The target is a MarR-family DNA-binding transcriptional regulator from Alphaproteobacteria, possibly a single domain of it.

Target sequence: MARFTDDYLLYLLAQASHRASAEFHARLAGQGVAVSTWRILATLYPDSPATIGELARSCLAKQPTMTRQVARLEAQGLVKRRMAEGDRRRVVVRLTEKGRNMAAGLAAQARAHEMRLLAGLGEEAAARLKETLRGLLSEKGGSA

Starting nanobody, numbered sequentially along the chain: EVQLVESGGGLVQAGGSLRLSCVASGITFSLDFAAWYRQPPGNERDWVATIEGDKTEYADSVKGRFTVSRDNAKNTLYLQMNSLEPEDTATYYCWDLYDDIWGQGTLVTVSS

Folding the sequences together gives this model.
């Protein structure tokens, strides 16, 4: 007998995301990389400088937590805070060379993990899935 | 069982060149999505380069000096290393990212 959640889109999305993320997070843990570190590096990669507020929103974290994590990554030489080009009042976080190298390696691992995850769908179906998800997230569908 | 074996390491003077090879054994193996990492003595493994299909990507410290390539007929991944510097001294590993298989490594020592 089919359960309600067997065909409920939001449950399917939540479960698929949770399982796929857990697999990749275990790989990060095996390398001594915190999930929070990965999320910050991924948001800035390859060269997408962001304020603390922007990072907090992208990483689903509160600003005081993000401030602490950015300071820690800056102490590790992975990011630096800089004034934004053309706006001295706006301070952005940017990858250093060391941070970009780490992020590039982790991003390649994330792409390989995604390739394994999607292998059963084939390229066309995987592309359609991503397009559908972008549609759900787009400003066309976000009329709030 | 699939294995990756790196070779081509050795001692070289600064400014010199080496070509590393990573040979895959196994009848179903492909290096379509692979990477080179290196571990300097006493340090963590650092990403060097990735090859994903036709696309290549390099760490900033090796761009313009290192080139990754693949020979599918030989199931071999290559890393051509030019203009070597002492900072390039490390054990170099190939990694089949898709199958999650590491090689055992080959030591490169660059002397001044």
């Amino acid at each position: 007998m089919a359960r309600f959640t067997d065909d409920y889109l939001l449950y399917l999305l939540a479960q698929a995301s949770h399982r796929a993320s857990a697999e990749f997070h275990a790989r990060l843990a095996g390398q001594g990389v915190a999930v929070s570190t990965w999320r910050i590096l991924a948001t800035l990669y390859p060269d997408s400088p962001a304020t603390i507020g922007e990072l907090a929103r992208s990483c689903l974290a509160k600003q005081p937590t993000m401030t602490r994590q950015v300071a820690r990554l800056e102490a590790q030489g992975l990011v630096k805070r800089r004034m934004a080009e053309g706006d001295r009042r706006r301070v952005v976080v940017r990858l250093t060379e060391k941070g970009r190298n780490m992020a590039a390696g982790l991003a390649a691992q994330a792409r390989a993990h995604e390739m394994r995850l999607l292998a059963g769908l084939g390229e066309e179906a995987a592309a359609r899935l991503k397009e559908t998800l972008r549609g759900l997230l787009s400003e066309k569908g976000g009329s709030a | 069982e699939v294995q990756l074996v790196e070779s081509g390491g050795g001692l070289v003077q600064a400014g010199g060149s080496l070509r590393l090879s990573c040979v895959a054994s196994g009848i179903t193996f492909s290096l379509d999505f692979a990477a080179w990492y290196r571990q300097p003595p006493g340090n963590e493994r650092d990403w060097v380069a990735t090859i994903e299909g036709d696309k290549t990507e390099y760490a900033d410290s090796v761009k313009g000096r290192f080139t990754v390539s693949r020979d599918n007929a030989k199931n071999t991944l290559y890393l051509q290393m030019n203009s070597l510097e002492p900072e390039d001294t490390a054990t170099y590993y190939c990694w089949d990212l898709y199958d999650d298989i590491w090689g055992q490594g080959t030591l490169v020592t660059v002397s001044s």

Every structure and outcome here is computed, and nothing about binding has been measured.

The first design is E52W+D100L. In the starting nanobody, E52 in CDR2 forms a salt bridge with the target's R111, and D100 in CDR3 forms one with the target's R27. The result is a large predicted loss, and the starting sequence remains the working design. The variant has no reliable placement on the target. Replacing both acids with hydrophobic side chains probably leaves the arginines without their charge partners, though the cost cannot be divided between the swaps.

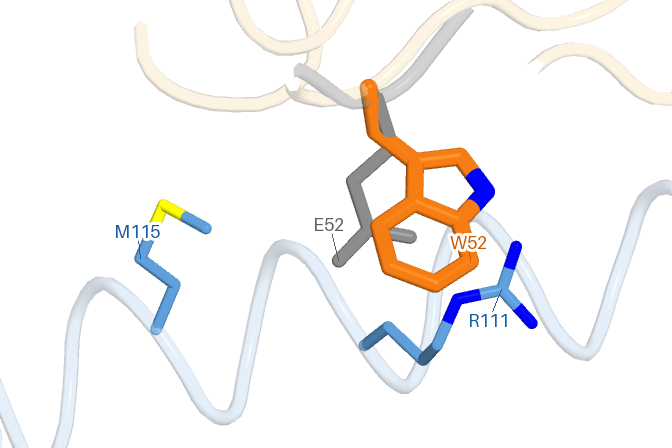
E52W, with the variant laid onto the earlier design's pose, shows the old side chain in gray, the new one in orange and the target's R111 and M115 in blue. Dashes in these pictures mark polar contacts in a single prediction; a bond that most other predictions lack is treated as absent in the text.

Next comes F29S+D99G. Neither F29 in CDR1 nor D99 in CDR3 keeps a consistent contact with the target. The pair comes out ahead in the prediction and enters the working design. S29 and G99 make no lasting contact either, so the interface offers no explanation. An indirect effect on loop shape is possible, from either swap or both.

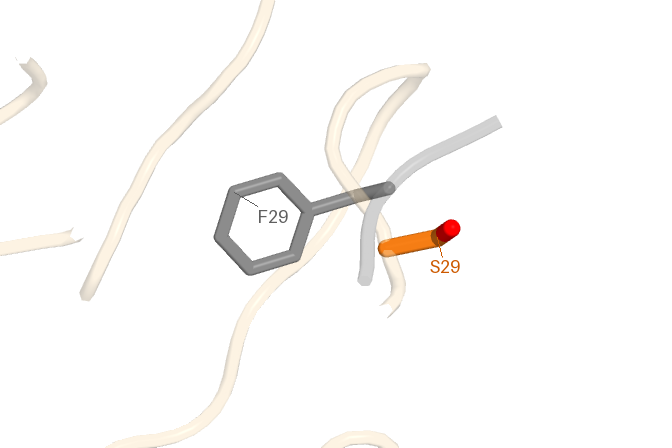
F29S is shown close up, with no target residue near enough to draw.

G99K gives a long, positive side chain to the newly introduced glycine, which has no regular partner on the target. The modelled interaction gets stronger, and K99 is carried forward. The lysine also lacks a stable contact. It may restrain the loop more than glycine does or offset nearby acids in CDR3, but the contacts establish neither idea.

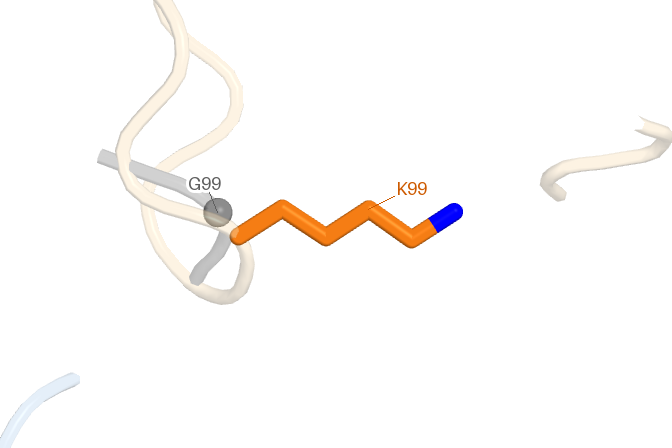
G99K is shown close up, with no target residue within drawing range.

F33Q+Y98L changes two aromatic residues. F33 in CDR1 lies against the target's A108, R111, A112 and M115. Y98 in CDR3 rests on the target's M115 and R116 and makes a backbone hydrogen bond to R116. This design is a far poorer predicted binder and is set aside. No dependable bound arrangement emerges. A polar glutamine and a smaller leucine plausibly cover this largely nonpolar stretch of helix less well, although either could account for most of the loss.

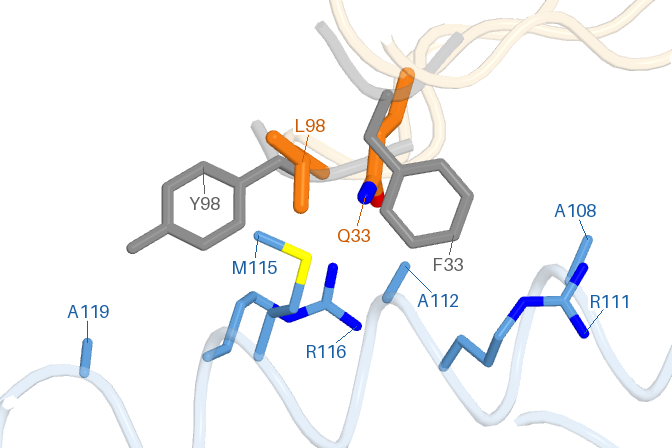
F33Q+Y98L is shown beside the target's A108, R111, A112, M115, R116 and A119.

In F33I+T50S, the same phenylalanine becomes a branched aliphatic residue, and T50 in CDR2, which sits against the target's A108, loses a methyl group. The prediction is essentially unchanged, so the working design stays as it is. I33 holds on to the target's R111, A112 and M115, while S50 only grazes A108, which the binder's L97 now reaches. The hydrogen bond from framework Y37 to the target's Q109 disappears, as does the salt bridge from the binder's E57 to R111. Position 33 appears not to need a ring, provided it stays hydrophobic.

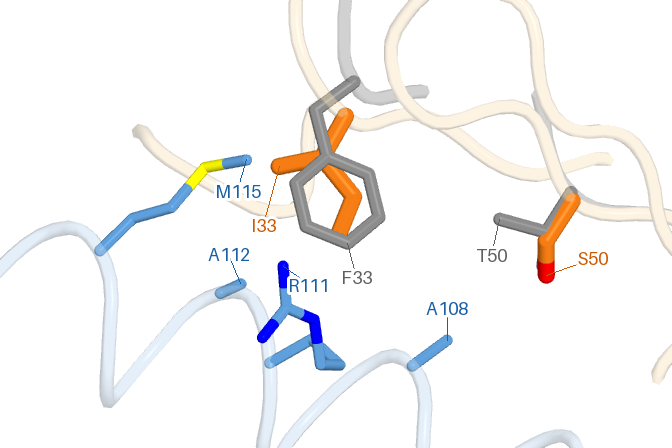
F33I+T50S is shown with the target's A108, R111, A112 and M115.

L97F enlarges a CDR3 leucine that leans on the target's Q109 and hydrogen-bonds through the backbone to R116. The design falls far behind in the prediction, and leucine stays. The complex can no longer be modelled with confidence. Since phenylalanine is also hydrophobic, the likely problem is shape: a broad, rigid ring may not fit where the leucine meets the helix.

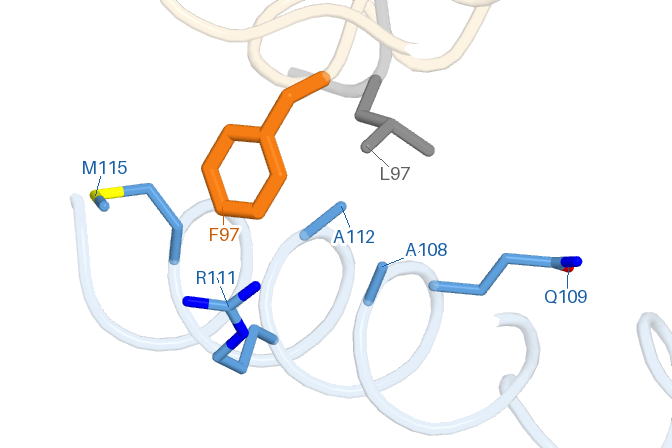
L97F is shown among the target's A108, Q109, R111, A112 and M115.

F33A+Y98F removes the ring that covers the target's A108, R111, A112 and M115, and takes the hydroxyl off the tyrosine that lies along M115 and R116. The modelled interaction gets much weaker, and neither swap is kept. The nanobody's position on the target becomes uncertain. Alanine is the more drastic change and could leave a gap over the helix, but a role for the tyrosine hydroxyl cannot be excluded.

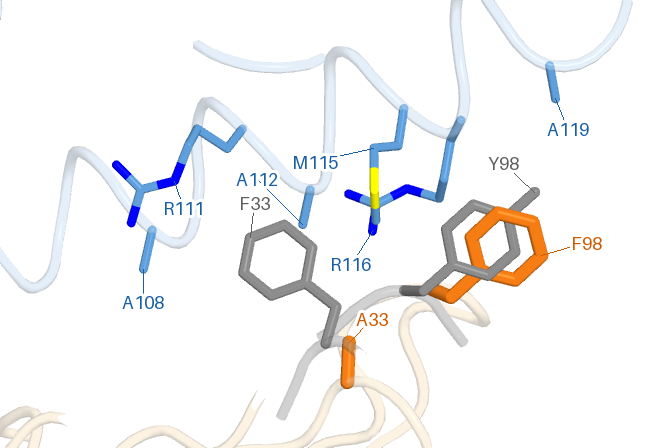
F33A+Y98F is shown next to the target's A108, R111, A112, M115, R116 and A119.

D32K+F33I reverses the charge of a CDR1 residue that has no persistent target contact, and again puts isoleucine in place of the ring spanning the target's A108, R111, A112 and M115. This brings a predicted gain, and both swaps join the working design. K32 brushes the target's M115, and I33 nestles against A108, A112 and M115. The binder's E52 now also touches M115, and its L97 reaches A108. Hydrogen bonds from the binder's Y37 to Q109 and from its D60 to the target's N101 are lost. A closer nonpolar fit around the helix may outweigh them. F33I made no overall difference alongside T50S, but neither swap here is tested alone, so the credit belongs to the pair.

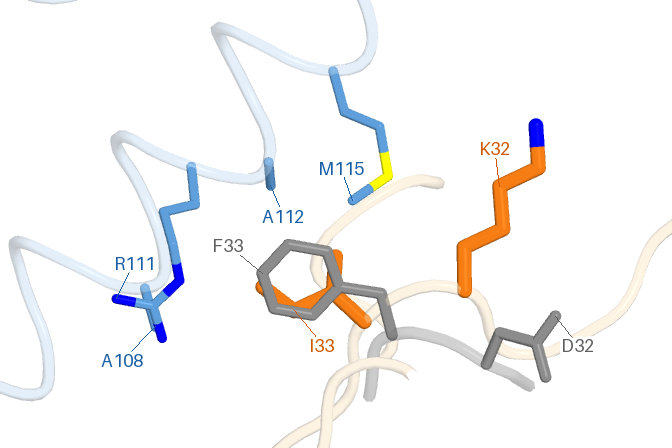
D32K+F33I is shown against the target's A108, R111, A112 and M115.

K32E+I33Y revisits both positions, where K32 lightly touches the target's M115 and I33 covers A108, A112 and M115. The predicted loss is large, so K32 and I33 remain. E32 has no consistent contact, Y33 keeps A112 and M115 but misses A108, and the binder's E52 no longer touches M115. The larger, more polar ring may sit less snugly, and the return of an acid at 32 may add to the cost.

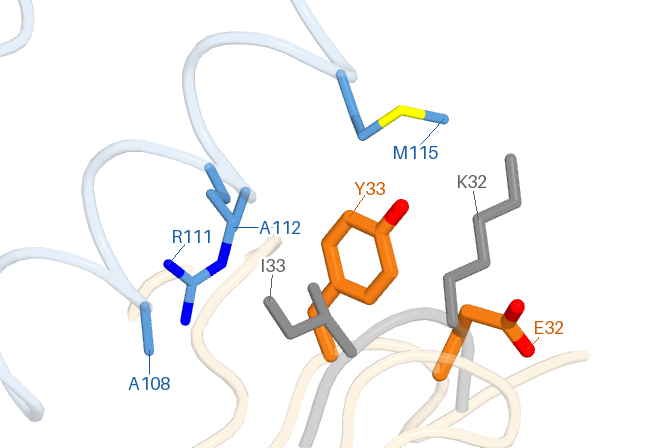
K32E+I33Y is shown near the target's A108, R111, A112 and M115.

Y98L now appears alone, replacing the tyrosine that lies on the target's M115 and R116 and makes a backbone hydrogen bond to R116. It comes out behind in the prediction and is not adopted. L98 preserves the hydrogen bond and the M115 contact but no longer lies against R116. A flat ring can stack along an arginine side chain, and leucine probably cannot supply that surface.

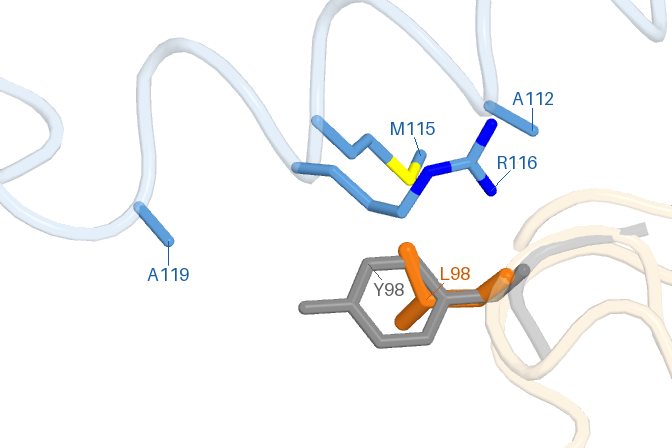
Y98L is shown with the target's A112, M115, R116 and A119.

E52L+L97I alters CDR2 and CDR3 together. The binder's E52 pairs with the target's R111 and touches M115, while its L97 contacts A108 and Q109 and has the backbone hydrogen bond to R116. The variant is a much poorer predicted binder, leaving the working design unchanged. L52 still touches R111 but cannot form a salt bridge, and I97 keeps A108 and Q109 but loses the hydrogen bond. The binder's W47 and T50 also lose contact with the target's G105 and A108, respectively. The missing charge, isoleucine's branching close to the backbone, or both may shift how the nanobody sits.

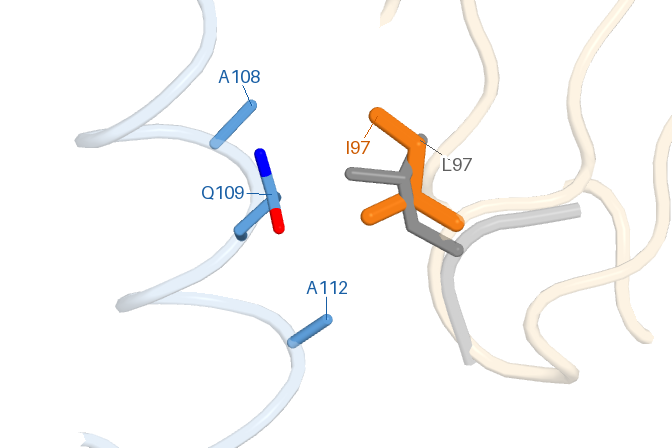
L97I is shown beside the target's A108, Q109 and A112.

W95L shrinks the tryptophan at the base of CDR3, which rests against the target's Q109. The modelled interaction weakens, and tryptophan is retained. L95 makes no lasting target contact, and the return of the backbone hydrogen bond between the binder's D60 and the target's N101 does not compensate. Leucine seems too small to span the distance to Q109.

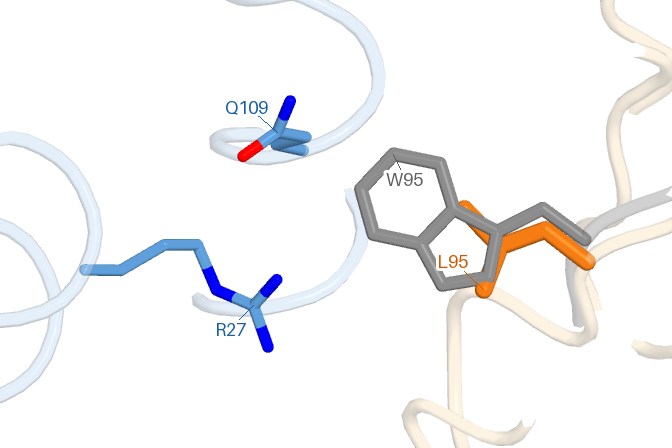
W95L is shown with the target's R27 and Q109.

Y98A cuts the side chain lying along the target's M115 and R116 down to a methyl group. A large predicted loss follows, and the swap is dropped. A98 only skims the target's A112, M115 and R116, and its backbone hydrogen bond is gone, although the binder's D60 regains its bond to N101. Tyrosine, leucine and alanine fare progressively worse, which suggests that this position depends on how much of the helix it covers.

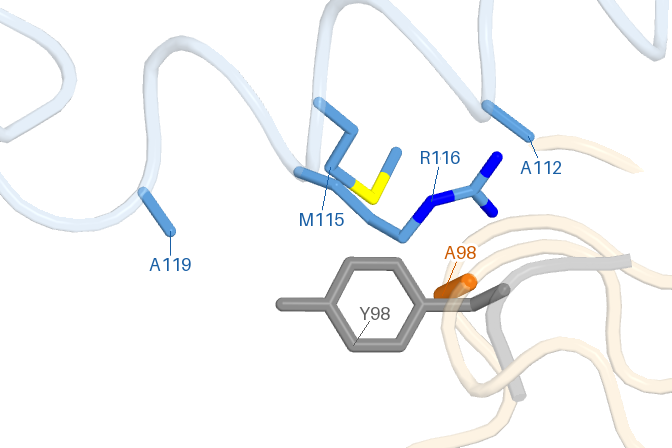
Y98A is shown alongside the target's A112, M115, R116 and A119.

L97D puts an acid in place of the leucine that touches the target's A108 and Q109 and hydrogen-bonds to R116. Here the modelled interaction is far weaker, so L97 stays. No convincing complex is predicted. Despite the nearby arginines, aspartate probably loses the nonpolar fit and pays a price for burying its charge.

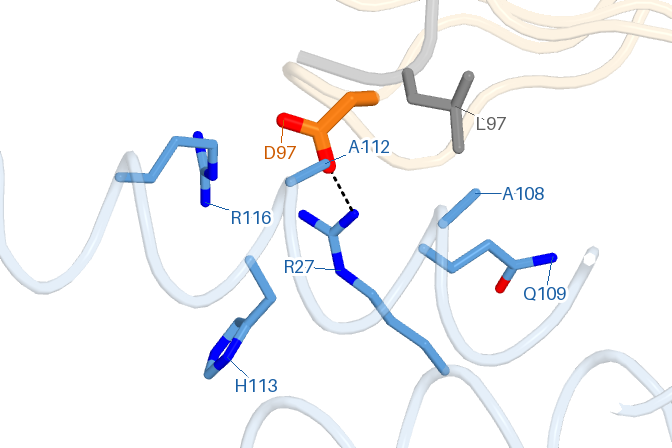
L97D is shown amid the target's R27, A108, Q109, A112, H113 and R116.

L97S+D100Q makes that same leucine small and polar, and neutralizes the binder's aspartate that pairs with the target's R27. The design comes out far behind in the prediction and is not kept. Its binding orientation is unresolved. Serine offers little surface to A108 and Q109, and glutamine cannot form the salt bridge, so either swap could be responsible.

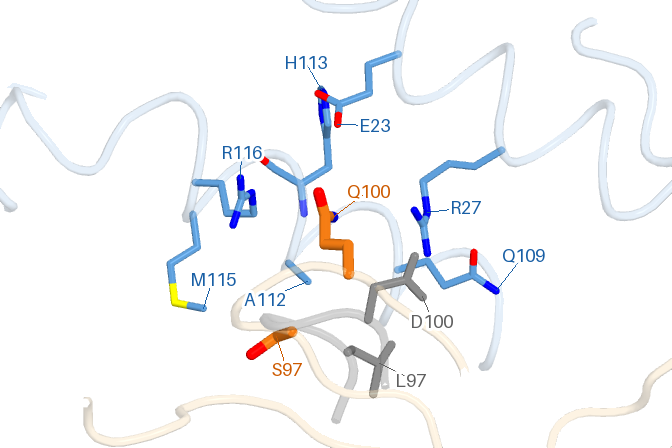
L97S+D100Q is shown with the target's E23, R27, Q109, A112, H113, M115 and R116.

The best design overall is the one reached with D32K+F33I, which carries F29S+D32K+F33I+D99K relative to the start. It is a far better predicted binder than the starting nanobody, and its interface is modelled with confidence.

Final sequence: EVQLVESGGGLVQAGGSLRLSCVASGITSSLKIAAWYRQPPGNERDWVATIEGDKTEYADSVKGRFTVSRDNAKNTLYLQMNSLEPEDTATYYCWDLYKDIWGQGTLVTVSS

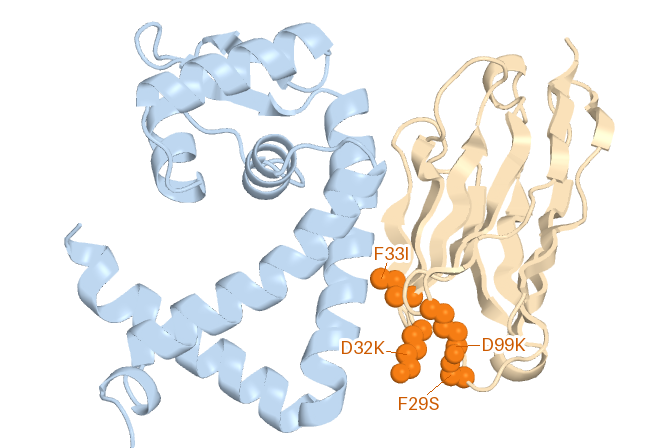
The final complex shows the target in pale blue, the binder in pale orange and the side chains that differ from the start as orange spheres.

The predictions favor a binder that covers the target's helical face around A108, Q109, A112, M115 and R116 with closely fitting side chains. On the binder, that means a hydrophobic residue at 33, best as isoleucine together with K32, plus a large ring at 95, leucine at 97 and tyrosine at 98. Around this core, they favor keeping the acids E52 and D100 opposite the target's R111 and R27, though each is only ever changed alongside another residue. S29 and K99 belong to the favored sequence for reasons the contacts do not reveal.

The binder's W47, E57 and D60 are never varied, so their importance is untested. W47 lies on the target's N101, A104 and G105, E57 engages Y45 and R111, and D60 pairs with the target's R100 despite sitting near its like-charged E97. The predictions argue against shrinking the binder's positions 95 and 98, against a ring or an acid at 97, and against combinations that remove the salt bridges or put a tiny or polar side chain at 33.